A helical surface that mixes long, charged side chains with glycines and alanines poses an awkward chemical problem: a binder has to satisfy flexible polar groups while also fitting against stretches of nearly bare backbone. That is the site presented here by a bacterial DNA-binding transcriptional regulator of the FrmR family, and the binder is a 119-residue nanobody. All the structures and binding effects that follow come from computation, not from measurement.

Target sequence: MSEENIEECPYCSGKHKERDDTEKKDLMNRLKRIEGQVRGVEGMLESGAYCTDILMQVSAITSALNSFNKVLLGNHLKTCVAENIRSGNDEVIDELVGTLQKLMK

Starting nanobody: QWQLVESGGGLVQAGGSLRLSCTASGFTISKYNMGWYRQTAGNEREWVAFIYIGGGTVYADSVKGRFTISRDNAKNTVYLQMNSLKPEDTAVYYCAADRNGDYDDPDYWGQGTPVTVSS

The two are predicted to dock like this:
Amino acid sequence: MSEENIEECPYCSGKHKERDDTEKKDLMNRLKRIEGQVRGVEGMLESGAYCTDILMQVSAITSALNSFNKVLLGNHLKTCVAENIRSGNDEVIDELVGTLQKLMK
Amino acid sequence: QWQLVESGGGLVQAGGSLRLSCTASGFTISKYNMGWYRQTAGNEREWVAFIYIGGGTVYADSVKGRFTISRDNAKNTVYLQMNSLKPEDTAVYYCAADRNGDYDDPDYWGQGTPVTVSS
């Protein structure tokens, strides 16, 4: 593999600035809502909320983070991975598999 | 049976203010995260503001600093104070209640109240 041909992925040419405004807005809004819900749990603790009510809110936060990850991964597949495969740079698949193996324990 | 009823919508000049109310019946809002969404014709509903059971609030960037969400559990009512209104705020506003954590699919919806901001 030649090093001069590995830089066709948008993230390789400029860190993270290749996301369109719609994708960035959606991901940021998801994080803002997650942050707000965490602050809600802080308030529940301060007011002495029942344990299982708090646990249910923490479960909801976990689901929201997983949804964020699914959107982020889906966008990565549709952009960076697809462009590298079209350019004949199949090593992006090995990188993705390695990353997923580290996340799936 | 459960119901969310919005009120307070209408026609207002740009720069003006409106206060939306949403009153629940058949359930107690103190057990729910409450929020406001809005929808323009031909578009998906977009999130506007949310208030959580423990009191945390969050706002979309387009309304932050202009809109304030609040709740009165004793009246079973949630409010959206909308200040410095712009024509871009024209939409049907929906109240929603949720405790399942699906930000795109809350448990209950109101029927909506239209807001028109004229330039």

Numbering is sequential along each chain and follows no antibody scheme. In the starting model, the binder's Tyr37 and Trp47 (framework), Tyr52 (CDR2) and Tyr103 (CDR3) gather around target Arg33. Binder Asn33 hydrogen-bonds to target Gln57, and binder Ile53 rests against target Met44. Salt bridges join the binder's Lys31, Asp61 and Asp104 to the target's Asp53, Lys32 and Arg30, respectively. Each round edits the parent, meaning the best design so far.

Round 1 modifies the binder through N33Y and P106A, and its predicted affinity falls sharply. In the parent, Asn33 of CDR1 bonds to target Gln57, while Pro106 of CDR3 has no stable contact. The variant cannot be placed reliably on the target. A ring crowding a small polar site is the natural suspect, although the pairing leaves the blame unassigned.

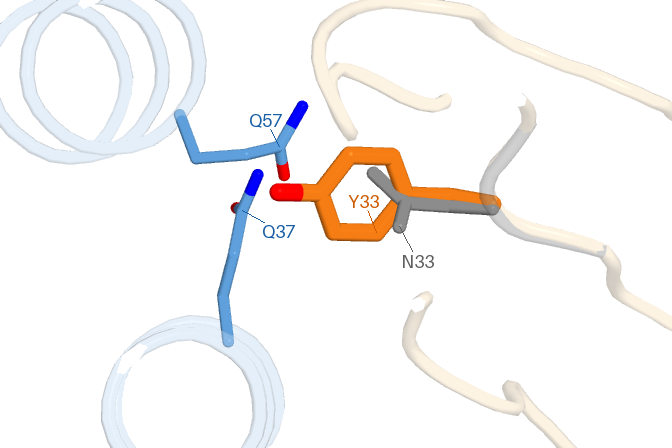
N33Y is laid onto the parent's pose near target Gln37 and Gln57, with the old side chain gray, the new one orange and target residues blue. Here and below, any dashes link polar atoms that lie close in one sampled model; a bond that most other predictions lack is treated as absent in the text.

In round 2, T28S is likely a wash. Neither threonine nor serine at this CDR1 position engages the target, so the lost methyl group seems to matter little. The parent stays.

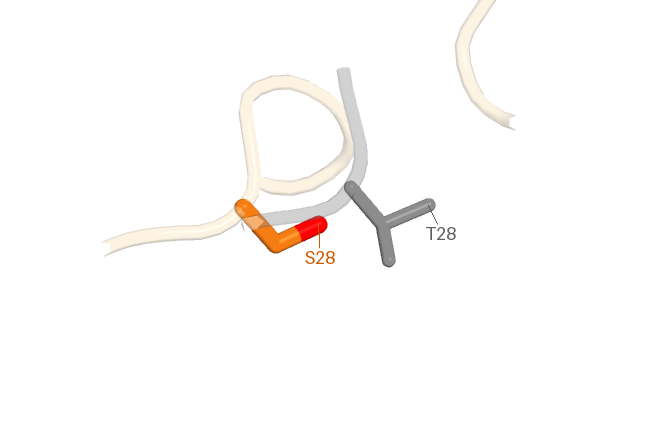
T28S is shown, with no target residue near enough to draw.

In round 3, the Y52F and Y103F substitutions are together about neutral for predicted affinity. Binder Phe52 loses the tyrosine's hydrogen bond to the backbone of target Arg33 but lies against Arg33, Gly36 and Gln37. Binder Phe103 keeps only its packing against target Arg33, giving up hydrogen bonds to Arg33 and Gln37 and contact with Ile34 and Ala64. Binder Tyr37 also lets go of that arginine. The contacts do not explain why so much loss costs so little, and neither edit is kept.

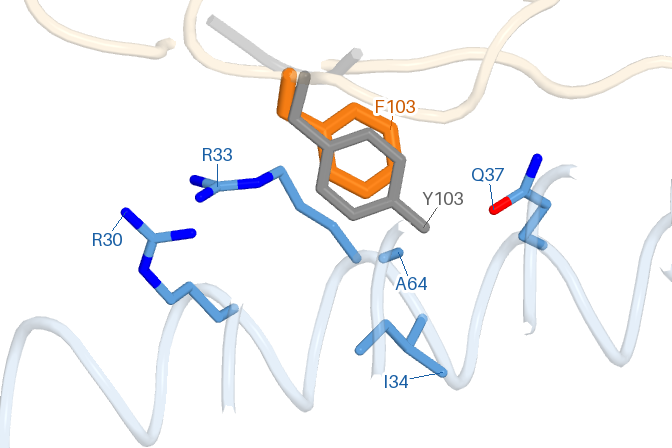
Y103F is shown with target Arg30, Arg33, Ile34, Gln37 and Ala64.

In round 4, G54N and G101Y probably leave the nanobody binding far less tightly. In the parent, Gly54 of CDR2 grazes target Gly40, Gly43 and Met44, and Gly101 of CDR3 grazes target Ala60. The variant finds no convincing binding mode, perhaps because one or both glycines lie too near a helix to accept these side chains.

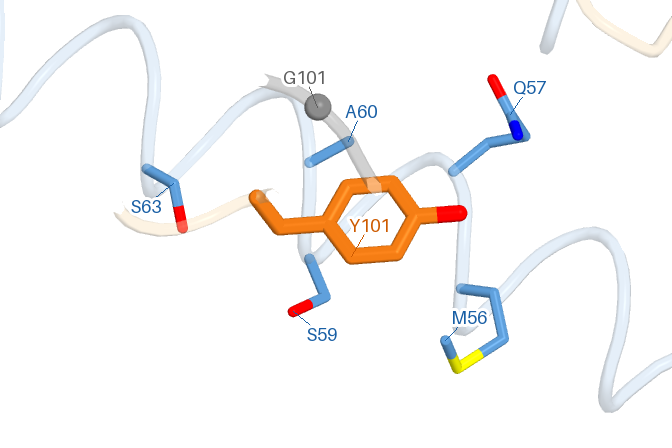
G101Y is shown with target Met56, Gln57, Ser59, Ala60 and Ser63.

Round 5 alters CDR3 through G101V and Y103E, and computed affinity falls. The modelled complex becomes uncertain, so I can only reason from the parent. Glutamate might seem suited to target Arg33, but it cannot reproduce a ring's packing against that residue, Ile34 and Ala64. Valine also adds bulk near target Ala60.

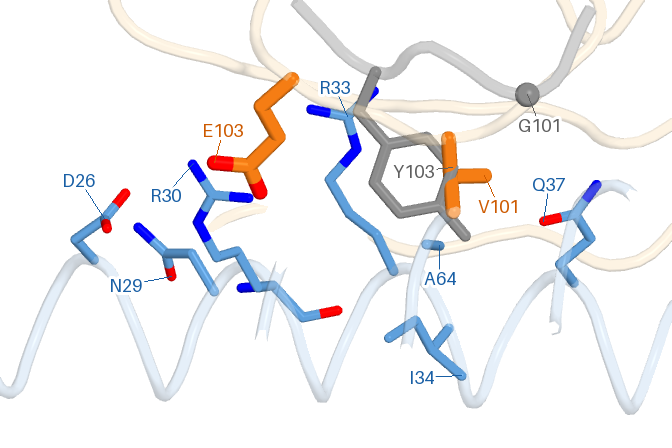
Y103E and G101V are shown with target Asp26, Asn29, Arg30, Arg33, Ile34, Gln37 and Ala64.

In round 6, K31T likely makes little difference. The salt bridge from binder Lys31 to target Asp53 disappears, and threonine puts nothing in its place. Ion pairs often barely repay the cost of shedding water, which may be the case here. The parent keeps its lysine.

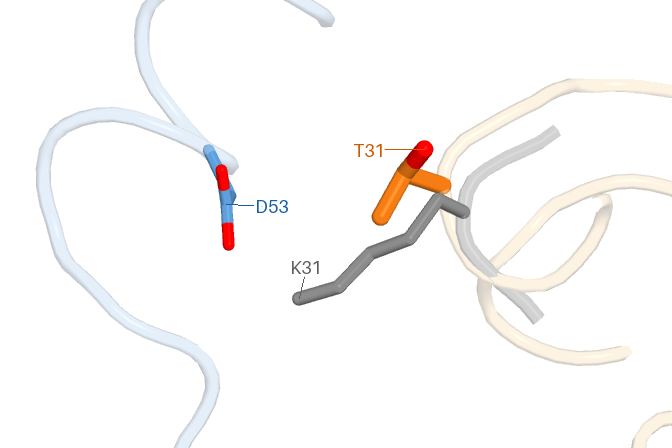
K31T is shown with target Asp53.

In round 7, the I53S and G101A substitutions reduce predicted affinity. Serine removes the hydrocarbon that binder Ile53 lays against target Met44, and alanine adds a methyl group near target Ala60. Either could be responsible, and the variant offers no dependable structure to decide between them.

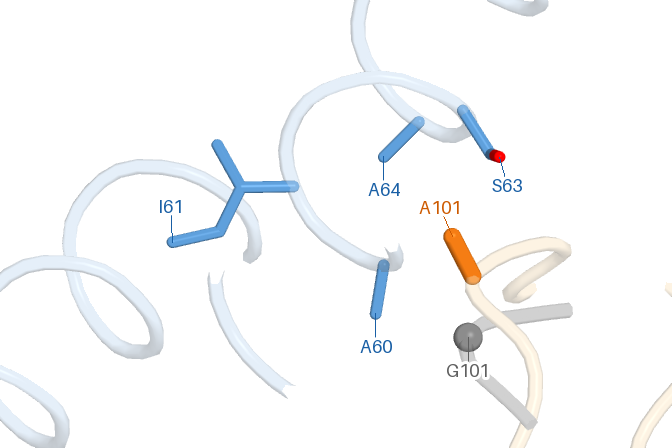
G101A is shown with target Ala60, Ile61, Ser63 and Ala64.

In round 8, N33L probably leaves the binder holding the target much more weakly. Leucine is branched like asparagine, but it is bulkier and cannot hydrogen-bond to target Gln57. This edit alone costs the complex its well-defined pose, which suggests that the position needs a compact polar group.

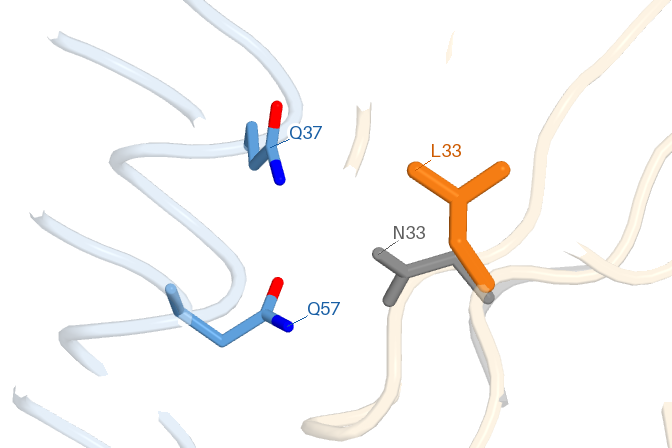
N33L is laid onto the parent's pose near target Gln37 and Gln57.

Round 9 changes the binder through G101V and Y103D, and modelled affinity drops. As with glutamate, no trustworthy pose emerges. Aspartate is even less able to cover target Ile34 and Ala64, but both acids come paired with the same valine, so their own effect is unresolved.

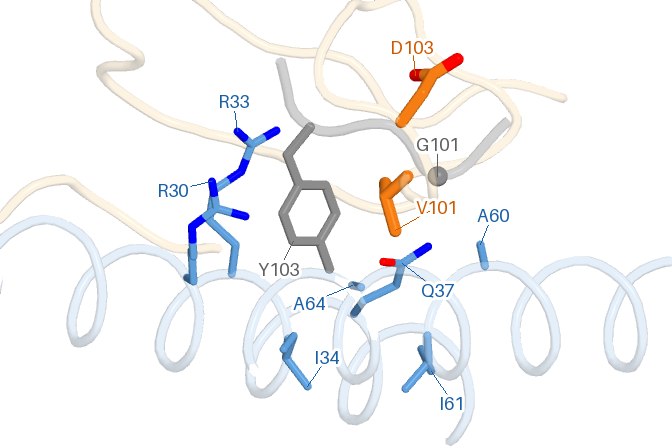
Y103D and G101V are laid onto the parent's pose with target Arg30, Arg33, Ile34, Gln37, Ala60, Ile61 and Ala64.

In round 10, the pair T57I and R99Q is likely an improvement. Binder position 57, in CDR2, has no persistent contact before or after. In CDR3, Arg99 brushes target Gln57, whereas Gln99 brushes target Ala60. Such faint contacts do not explain the gain, though shedding a positive charge may help at an arginine-rich site. Both edits pass into the new parent.

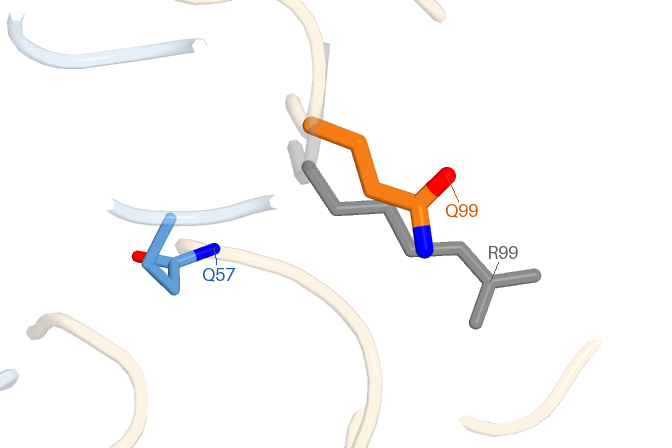
R99Q is shown with target Gln57.

In round 11, the N33Q and Y103K substitutions greatly reduce expected affinity. The variant has no settled position on the target. Glutamine retains the amide that bonds to target Gln57 but may overshoot it. Lysine brings a positive charge toward target Arg33 and replaces a tyrosine that, in this parent, bonds to target Gln37 and the backbone of Arg33 and Ile34. Both are plausible liabilities.

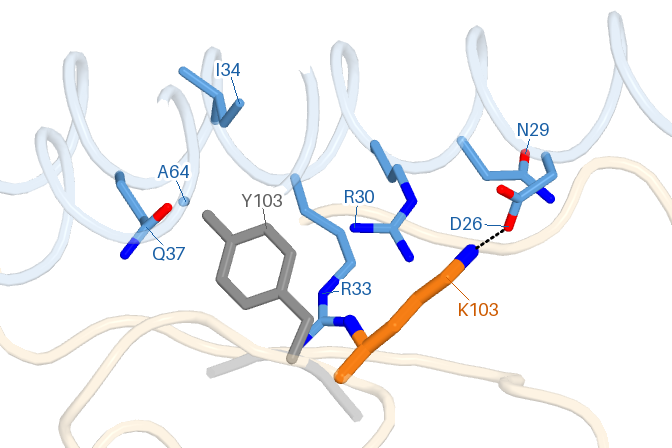
Y103K is shown with target Asp26, Asn29, Arg30, Arg33, Ile34, Gln37 and Ala64.

In round 12, G54Y probably leaves binding far weaker. Binder Gly54 skims target Arg39, Gly40, Gly43 and Met44, and with tyrosine there the complex no longer models convincingly. I infer that glycine facing glycine lets the backbones approach closely and leaves little room for a side chain, which would also fit the asparagine in round 4.

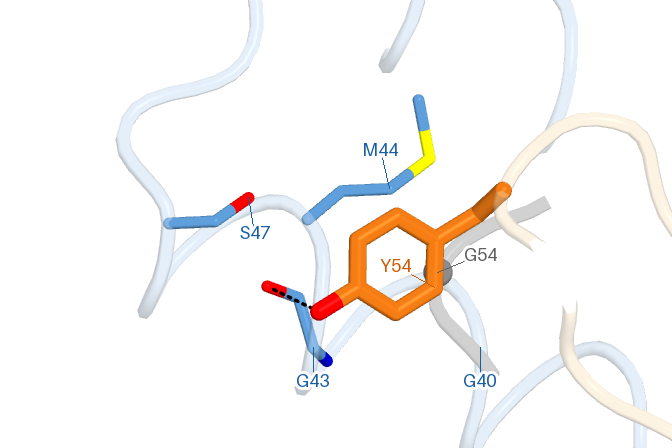
G54Y is shown with target Gly40, Gly43, Met44 and Ser47.

Round 13 modifies the binder through I53S alone, and predicted affinity falls. The parent's Ile53 nestles against target Met44 and Gln57, whereas serine scarcely reaches them. Lost nonpolar packing is the likely cause, and it could account for round 7 without any penalty from G101A.

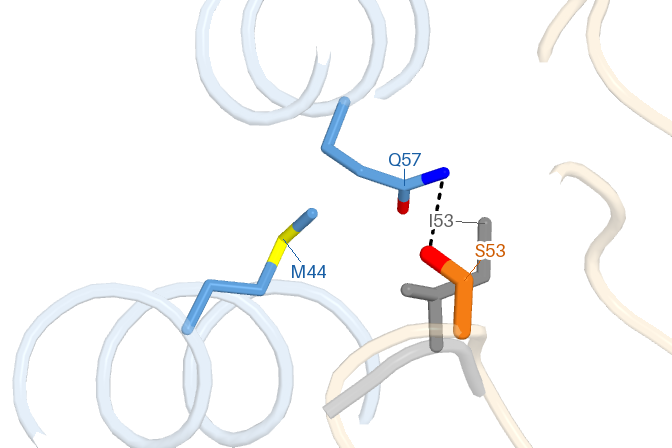
I53S is shown with target Met44 and Gln57.

In round 14, N33Y with Y103W is likely a large setback. No reliable complex results. Tryptophan is aromatic, but it is larger than tyrosine and lacks its hydroxyl, so it may fit poorly among target Ile34, Gln37 and Ala64. Still, every variant lacking binder Asn33 has fared this badly, so the tryptophan cannot be judged separately.

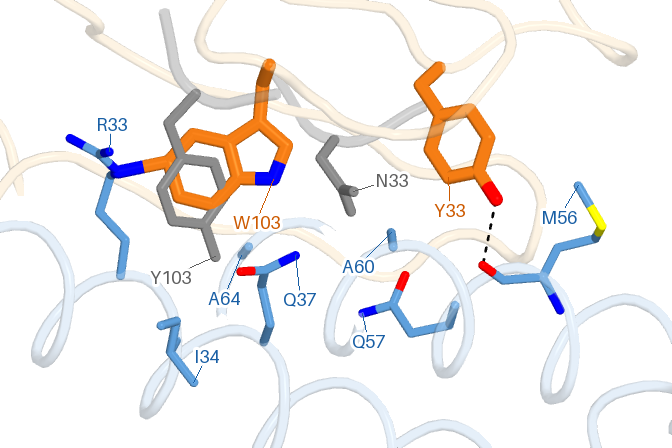
Y103W and N33Y are shown with target Arg33, Ile34, Gln37, Met56, Gln57, Ala60 and Ala64.

In round 15, the I29F and G55N substitutions enhance predicted affinity. Binder position 29, in CDR1, makes no lasting contact with either side chain. In CDR2, Gly55 lightly touches target Gly40, and Asn55 has no steady partner. An effect on loop shape is conceivable, but the contacts give no explanation. Both edits are carried forward.

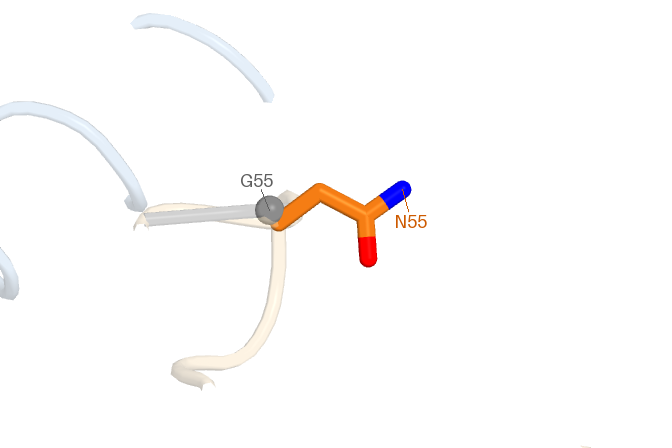
G55N is shown, with no target residue near enough to draw.

In round 16, Y52F probably leaves the nanobody binding more tightly. The ring gives up its hydrogen bond to the backbone of target Arg33 and now packs against that residue as well as Gly36 and Gln37. Binder Tyr37 and Tyr103 also lose their hydrogen bonds with target Arg33, while binder Asp104 gains a salt bridge to it. Packing and charge pairing may serve this arginine better than the former network did. The edit is kept. Its neutral showing in round 3 hints that Y103F cancelled a benefit there, although the parents differ.

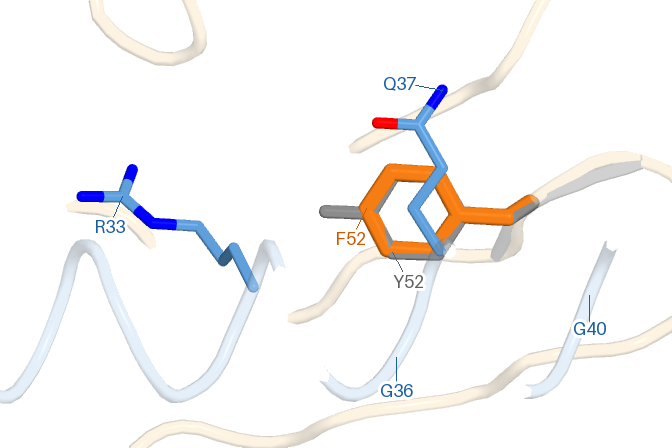
Y52F is shown with target Arg33, Gly36, Gln37 and Gly40.

The best design overall carries I29F, Y52F, G55N, T57I and R99Q. It is predicted to bind far better than the starting nanobody, and its interface is modelled with confidence.

Final nanobody: QWQLVESGGGLVQAGGSLRLSCTASGFTFSKYNMGWYRQTAGNEREWVAFIFIGNGIVYADSVKGRFTISRDNAKNTVYLQMNSLKPEDTAVYYCAADQNGDYDDPDYWGQGTPVTVSS

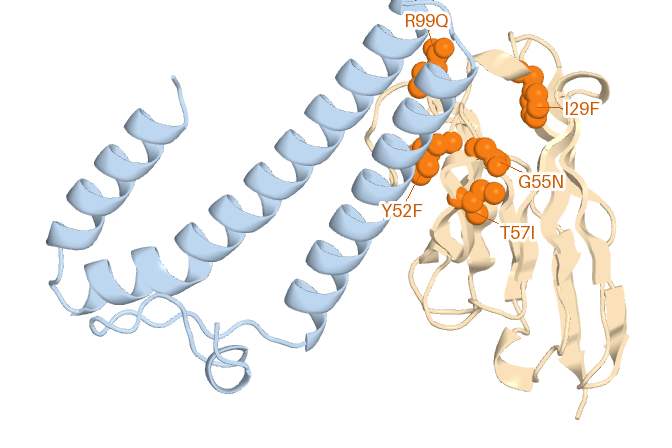
The whole final complex is shown with the target pale blue, the binder pale orange and the side chains that differ from the start as orange spheres.

The predictions favor an aromatic and nonpolar surround for target Arg33, supplied by binder Trp47, Phe50, Phe52, Val58 and Tyr103. Binder Asp104 provides the countercharge, despite lying near the like charge of target Asp26. Phenylalanine is preferred at binder position 52. Tyrosine remains the safest choice at 103, where it reaches target Ile34 and Ala64 and bonds to Gln37. The clearest preferences elsewhere in the binder are the short amide of Asn33 for target Gln57, the hydrocarbon of Ile53 for target Met44, and Gly54 against the glycine-bearing helix face.

Binder Asp61 pairs with target Lys32, and the backbone of binder Ile57 bonds to target Arg39, though neither contact is tested on its own. The salt bridge from binder Lys31 appears dispensable. The predictions also favor binder Ile57 with Gln99, and Phe29 with Asn55, as pairs whose benefit has no clear structural cause. They argue against enlarging binder positions 33 and 54 or making 53 small and polar. More tentatively, since these edits never come alone, they discourage bulk at 101 and a charge of either sign at 103.